Mutations in a minibinder against subunit F of an archaeal A-type ATP synthase

The starting design was a 67-residue minibinder that laid two helices across subunit F of an archaeal A-type ATP synthase.

Target sequence: MDEEYLDIVVVGDDLLIDGFRLAGIKKYYKVSDEKEAEELLSKLLGQTDISIIIILDKFLEKMDWRIKKRIELTAKPIVVAIPSKDGPIEEEISLAKLIKRALGFDILNSESNK

Starting design: SREFRIIKREYKKLVAQLGEAAKEVRELVADGGLSEEEFRRRRREIKEKAAAILRPFAVLLAKYGAL

In the first helix, Y11, V15 and L18 lay against the target helix bearing F20 and A23, while A22 and V25 met the target's I8, I52 and I78, and R26 formed a salt bridge with target D7. In the second, R43 hydrogen-bonded to the target backbone at I71, T74 and A75, and A50 and L54 covered the strand bearing target V80.

All structures and effects described here were computed from predicted interfaces rather than measured. Each mutant was made from, and compared with, the best design up to that point, called the working design.

1. The mutant with E to N at position 10 and V to Y at position 25 showed a large loss of predicted affinity. Binder E10 had rested on target F105, and V25 on target S51, K76 and I78. The mutant could not be placed reliably, so crowding by the tyrosine ring was only a plausible explanation.

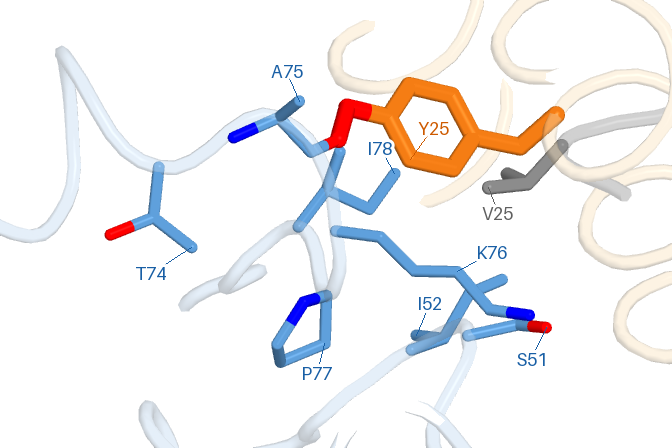
V to Y at binder position 25 near target S51, K76 and I78, with the old side chain gray, the new one orange and target residues blue. Each close-up shows one of several predicted models, with close polar atoms joined by dashes; the text counts only contacts that most of the models share.

2. For L to A at position 18 with R to Q at position 26, predicted binding was lower. Alanine gave up the leucine's packing on target F20 and only grazed target I8 and I52. Glutamine hydrogen-bonded to target D7 and S51, but being neutral could not keep the salt bridge. Either sacrifice might have been responsible.

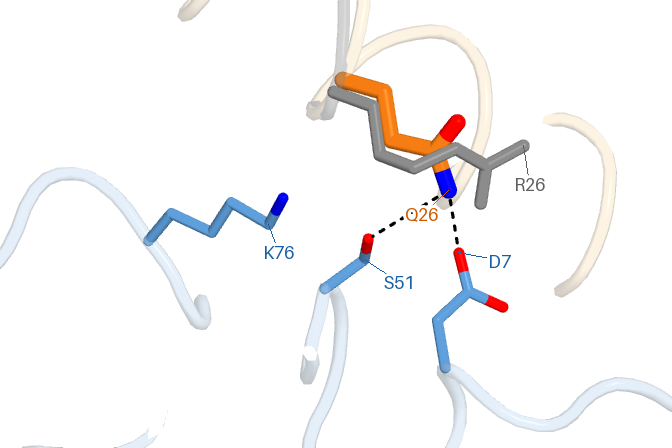
R to Q at position 26 near target D7, S51 and K76, with the old binder laid onto the new pose.

3. The outcome of R to E at position 26 with R to V at position 43 was a loss of modelled engagement. Glutamate gained a salt bridge to target K76 and a hydrogen bond to S51, but put negative charge beside target D7. Valine still touched target A75, yet its hydrocarbon side chain could not replace the arginine's backbone hydrogen bonds.

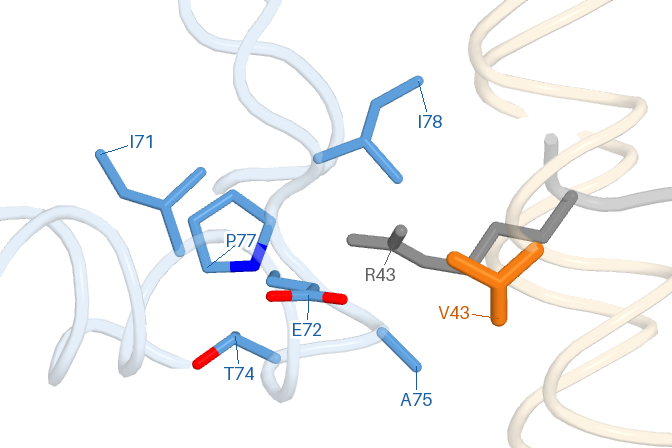
R to V at position 43 near target I71, T74, A75 and I78.

4. Changing Q to R at position 17 and A to V at position 22 gave a large drop in predicted affinity. Binder Q17 had made no consistent contact, whereas A22 had fitted against target I8 and I52. No dependable pose emerged, but a branched side chain may have been too bulky for the alanine's place.

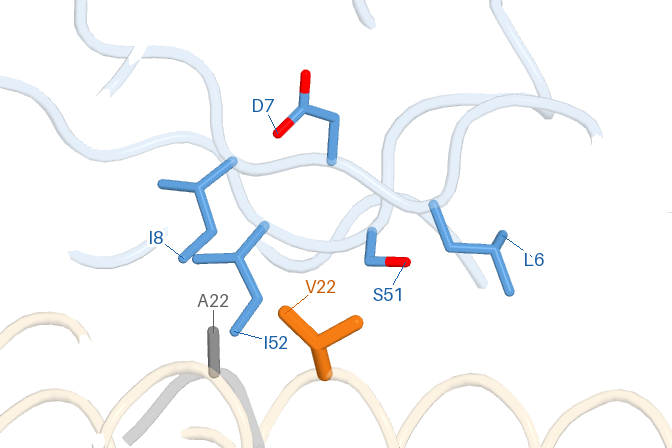
A to V at position 22 near target D7, I8 and I52.

5. For A to S at position 22 with R to K at position 43, computed binding was lower. Serine stayed on target I8 and I52 and added a hydrogen bond to D7. Lysine bonded to the target backbone at I71, E72 and T74 but lost A75, and the binder shifted. Perhaps a hydroxyl suited the isoleucines poorly, or lysine's amine imperfectly replaced arginine's broad guanidinium group.

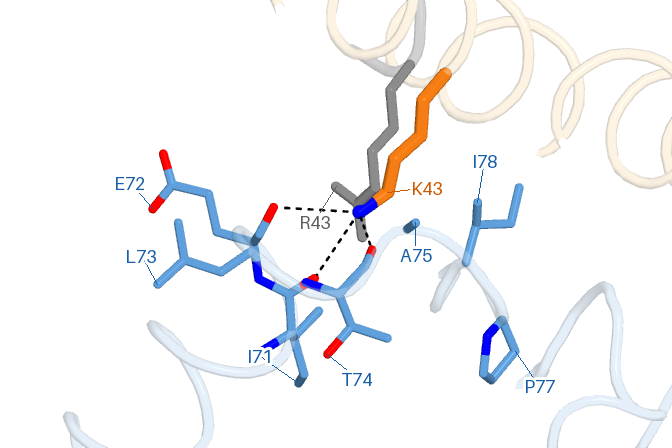
R to K at position 43 near target I71, E72, T74 and A75.

6. The outcome of R to S at position 26 with R to E at position 43 was a large loss of predicted engagement. The binder's position became uncertain. Serine could not form a salt bridge with target D7, and glutamate could not donate hydrogen bonds to backbone carbonyls, so both arginine interactions were presumably gone.

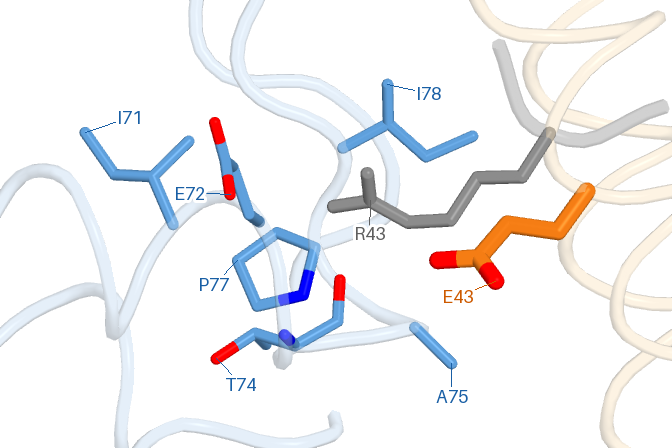
R to E at position 43 near target I71, E72, T74 and A75.

7. The mutant with L to W at position 18 and A to M at position 22 suffered a large loss of predicted affinity. The original residues, one helical turn apart, had met target F20, I8 and I52. Enlarging both may have overfilled this hydrophobic patch, although no reliable pose was available to confirm it.

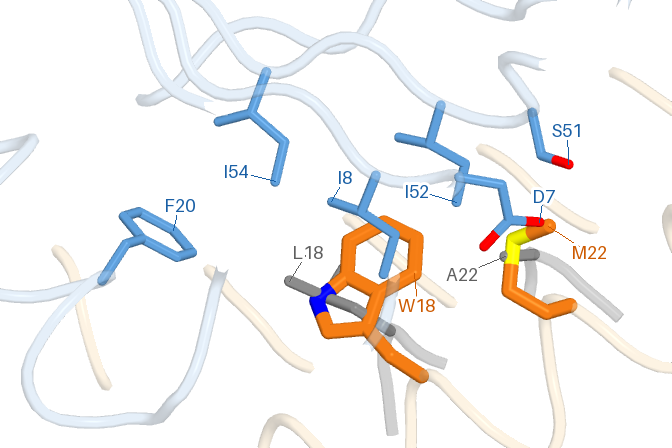
L to W at position 18 and A to M at position 22, laid onto the earlier pose near target I8, F20 and I52.

8. For Y to R at position 11 with A to R at position 22, predicted binding was much lower. Tyrosine had covered target G19, L22 and A23, and alanine the target's I8 and I52. Long, charged side chains probably suited these nonpolar surfaces badly, though the mutant's own contacts could not be established.

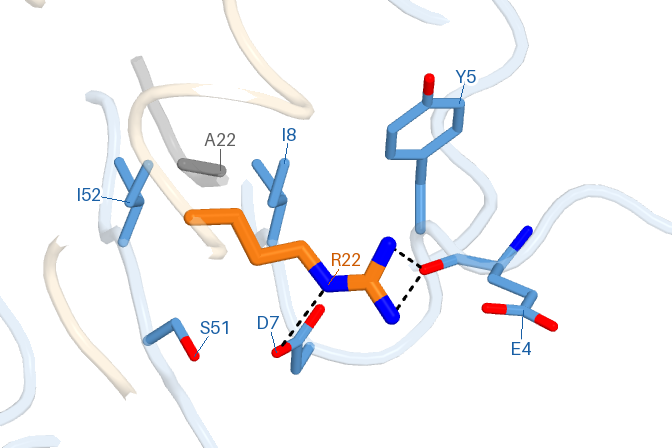
A to R at position 22 near target D7, I8 and I52.

9. The outcome of K to W at position 8 with A to Y at position 22 was a large loss of computed engagement. Binder K8 had leaned on target L22, and no convincing complex was found with the aromatic pair. Insufficient room at binder position 22 was again a reasonable suspicion, although the tryptophan could have contributed.

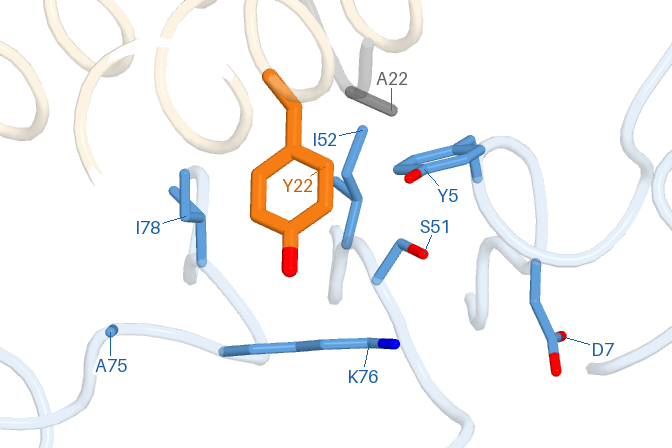
A to Y at position 22 near target D7, S51, I52 and I78.

10. Changing E to D at position 10 and A to R at position 51 gave a gain in predicted affinity. The shorter aspartate only brushed target F105. Arginine, whose long aliphatic stem can cover nonpolar groups, packed on target V80, which alanine had scarcely reached, and binder K47 gained a backbone hydrogen bond to target V79. Better coverage of this strand may have explained the gain. Both mutations entered the working design.

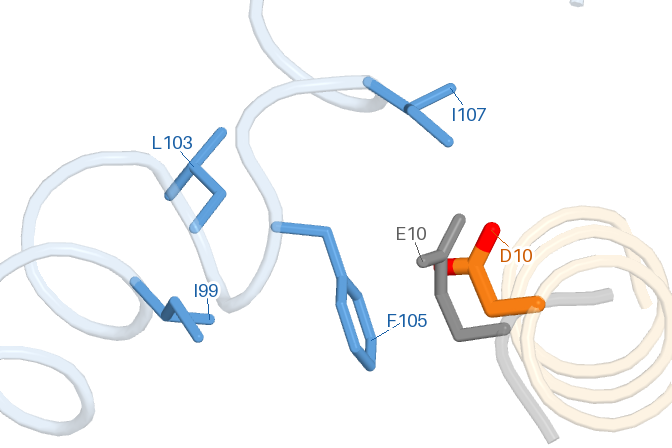
E to D at position 10 near target L103 and F105.

11. For E to V at position 3 with F to Y at position 39, predicted binding was lower. Valine found a new contact with target L95, but tyrosine lost the phenylalanine's packing on target A75. The binder shifted, and its R43 lost the hydrogen bond to A75, suggesting that disturbance at this loop outweighed the new contact.

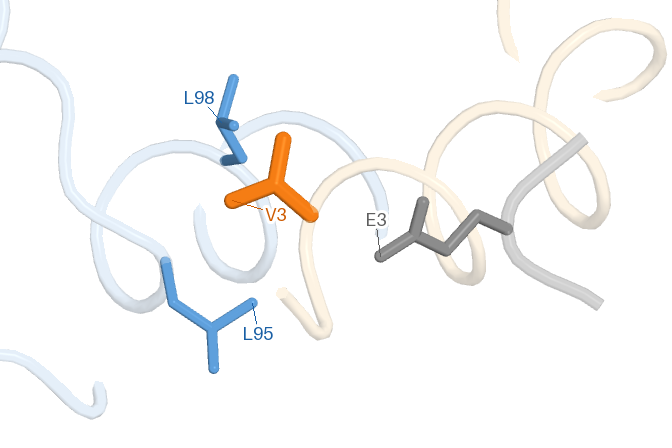
E to V at position 3 near target L95 and L98, with the old binder laid onto the new pose.

12. The outcome of K to D at position 8 with R to V at position 43 was a large loss of modelled engagement. Aspartate hardly reached target L22, and valine kept only the contact with target A75, again forfeiting the backbone hydrogen bonds. Binder F4 also left target L22, and K47 lost its bond to target V79, so both helices appeared to loosen.

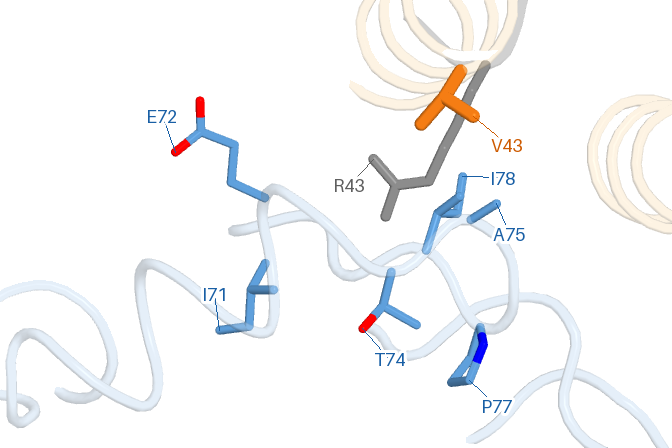
R to V at position 43 near target I71, T74 and A75.

13. The mutant with R to F at position 9 and G to Y at position 19 showed a large loss of predicted affinity. Binder R9 had lacked a stable contact, while binder G19 had just skimmed target Y5 and I8. Glycine may have permitted a close approach that tyrosine blocked, but the resulting pose was too uncertain to tell.

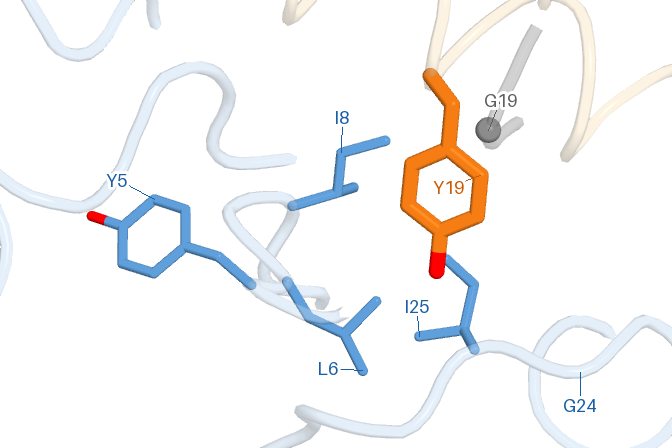
G to Y at position 19 near target Y5, I8 and I25.

14. For A to F at position 50 with A to V at position 62, computed binding was much lower. Binder A50 had sat against target V80, whereas A62 had no regular partner. No trustworthy placement was obtained, possibly because the phenyl ring held the helix away from the target strand.

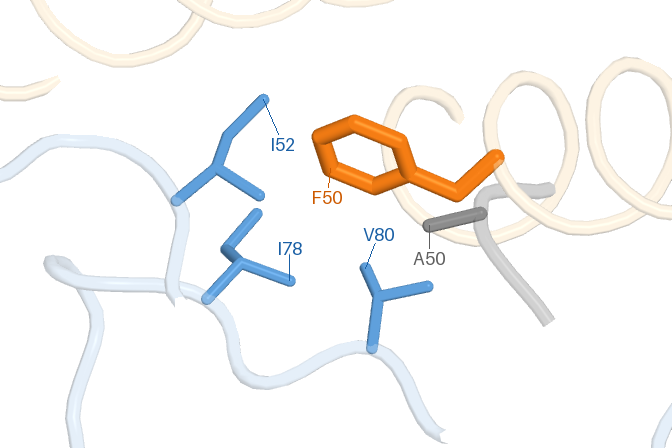
A to F at position 50 near target I52, I78 and V80.

15. The outcome of L to F at position 18 with R to Y at position 43 was a large loss of predicted engagement. The binding mode was left unresolved. Phenylalanine may have fitted less easily than leucine beside target F20, and tyrosine's hydroxyl was unlikely to reproduce the arginine's hydrogen bonds to the target backbone.

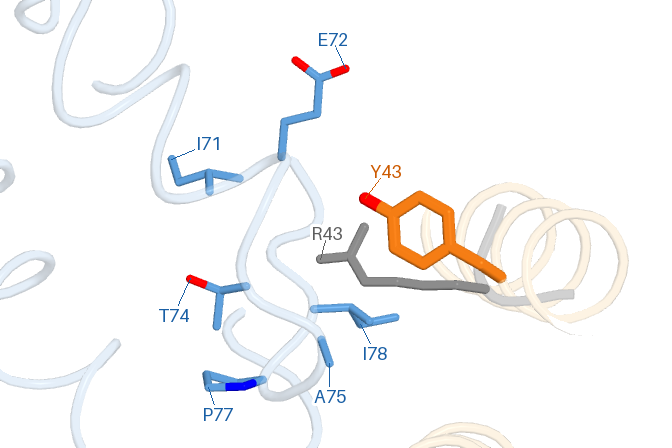
R to Y at position 43, laid onto the earlier pose near target I71, T74 and A75.

16. Changing F to L at position 57 and G to F at position 65 left predicted affinity about level. Leucine kept the contact with target F20, and the new phenylalanine reached target L22. However, the binder shifted, its F4 and K8 leaving target L22 and its L54 leaving target F20. These changes perhaps cancelled, and the mutations were not retained.

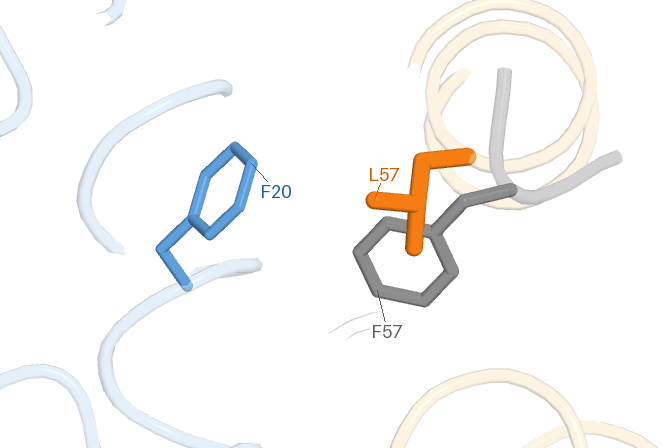
F to L at position 57 near target F20.

17. For D to E at position 10 with G to A at position 65, predicted binding was higher. The restored glutamate reached target L103. Alanine packed on target L15, which glycine had only grazed, and generally stabilises a helix better too. Either mutation could have helped, and both were carried forward.

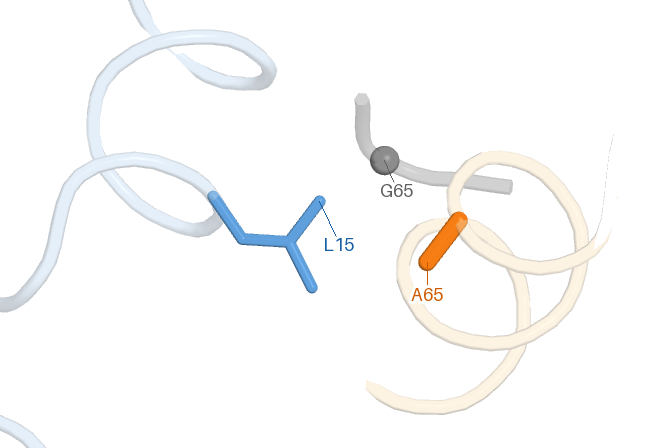
G to A at position 65 near target L15, with the old binder laid onto the new pose.

18. The outcome of Y to M at position 11 with A to V at position 21 was a large improvement in predicted engagement. Methionine kept the contact with target G19 but gave up L22, while valine packed on target I52, which alanine had hardly met. Binder V29, K47 and R51 gained packing on target A75, I78 and V80 respectively. A flexible methionine and a fuller valine may together have seated the binder better, and both joined the working design.

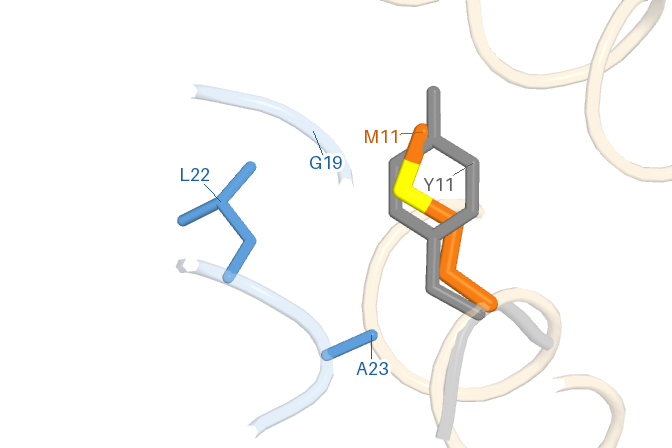
Y to M at position 11 near target G19, L22 and A23.

19. The mutant with A to V at position 50 and L to M at position 61 was roughly at parity in predicted affinity. Valine stayed on target V80, and methionine added target G19 to the leucine's contacts with L15 and L16. Elsewhere, packing was exchanged: binder K47 gained target V80 as R51 lost it, and binder Y64 left target L15. The working design was kept.

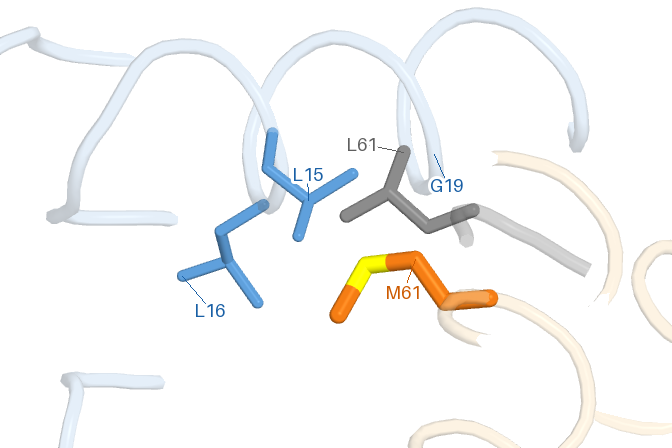
L to M at position 61 near target L15, L16 and G19.

The best design overall was mutant 18, which had a confidently modelled interface and far better predicted binding than the start. It carried M11, V21, R51 and A65, with position 10 back at glutamate.

Final design: SREFRIIKREMKKLVAQLGEVAKEVRELVADGGLSEEEFRRRRREIKEKARAILRPFAVLLAKYAAL

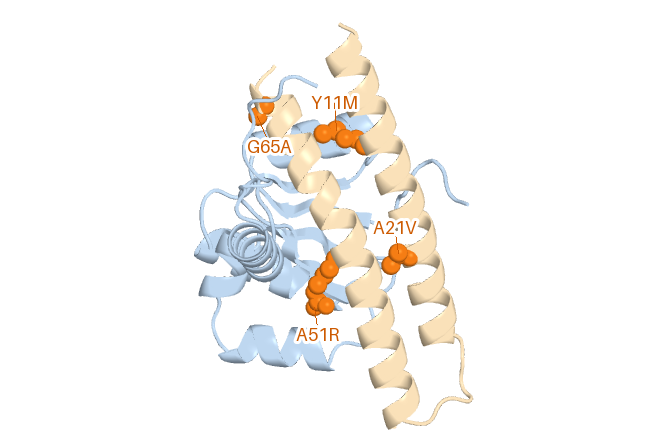
The final complex, with the target pale blue, the binder pale orange and side chains differing from the start as orange spheres.

Because mutations came in pairs, individual preferences remained inferences. The predictions favored a close-fitting hydrophobic face, with binder V15, L54 and F57 around target F20, V21, A22 and V25 over target I8, I52 and I78, and L61, Y64 and A65 at target L15. Methionine suited position 11, as did arginine at position 51 over target V80. The main polar anchors were binder R26, paired with target D7, and R43, bonded to the target backbone at I71, T74 and A75, supported by K47 at target V79. Every mutant replacing either arginine, L18 or A22 fared worse.

The predictions therefore favored keeping alanine at binder position 22, leucine at 18 and both anchoring arginines, while avoiding aromatic rings at 19, 25 and 50 and acids at 26 and 43. Added bulk was best placed where a small residue had only just reached the target, as with valine at position 21 and alanine at position 65.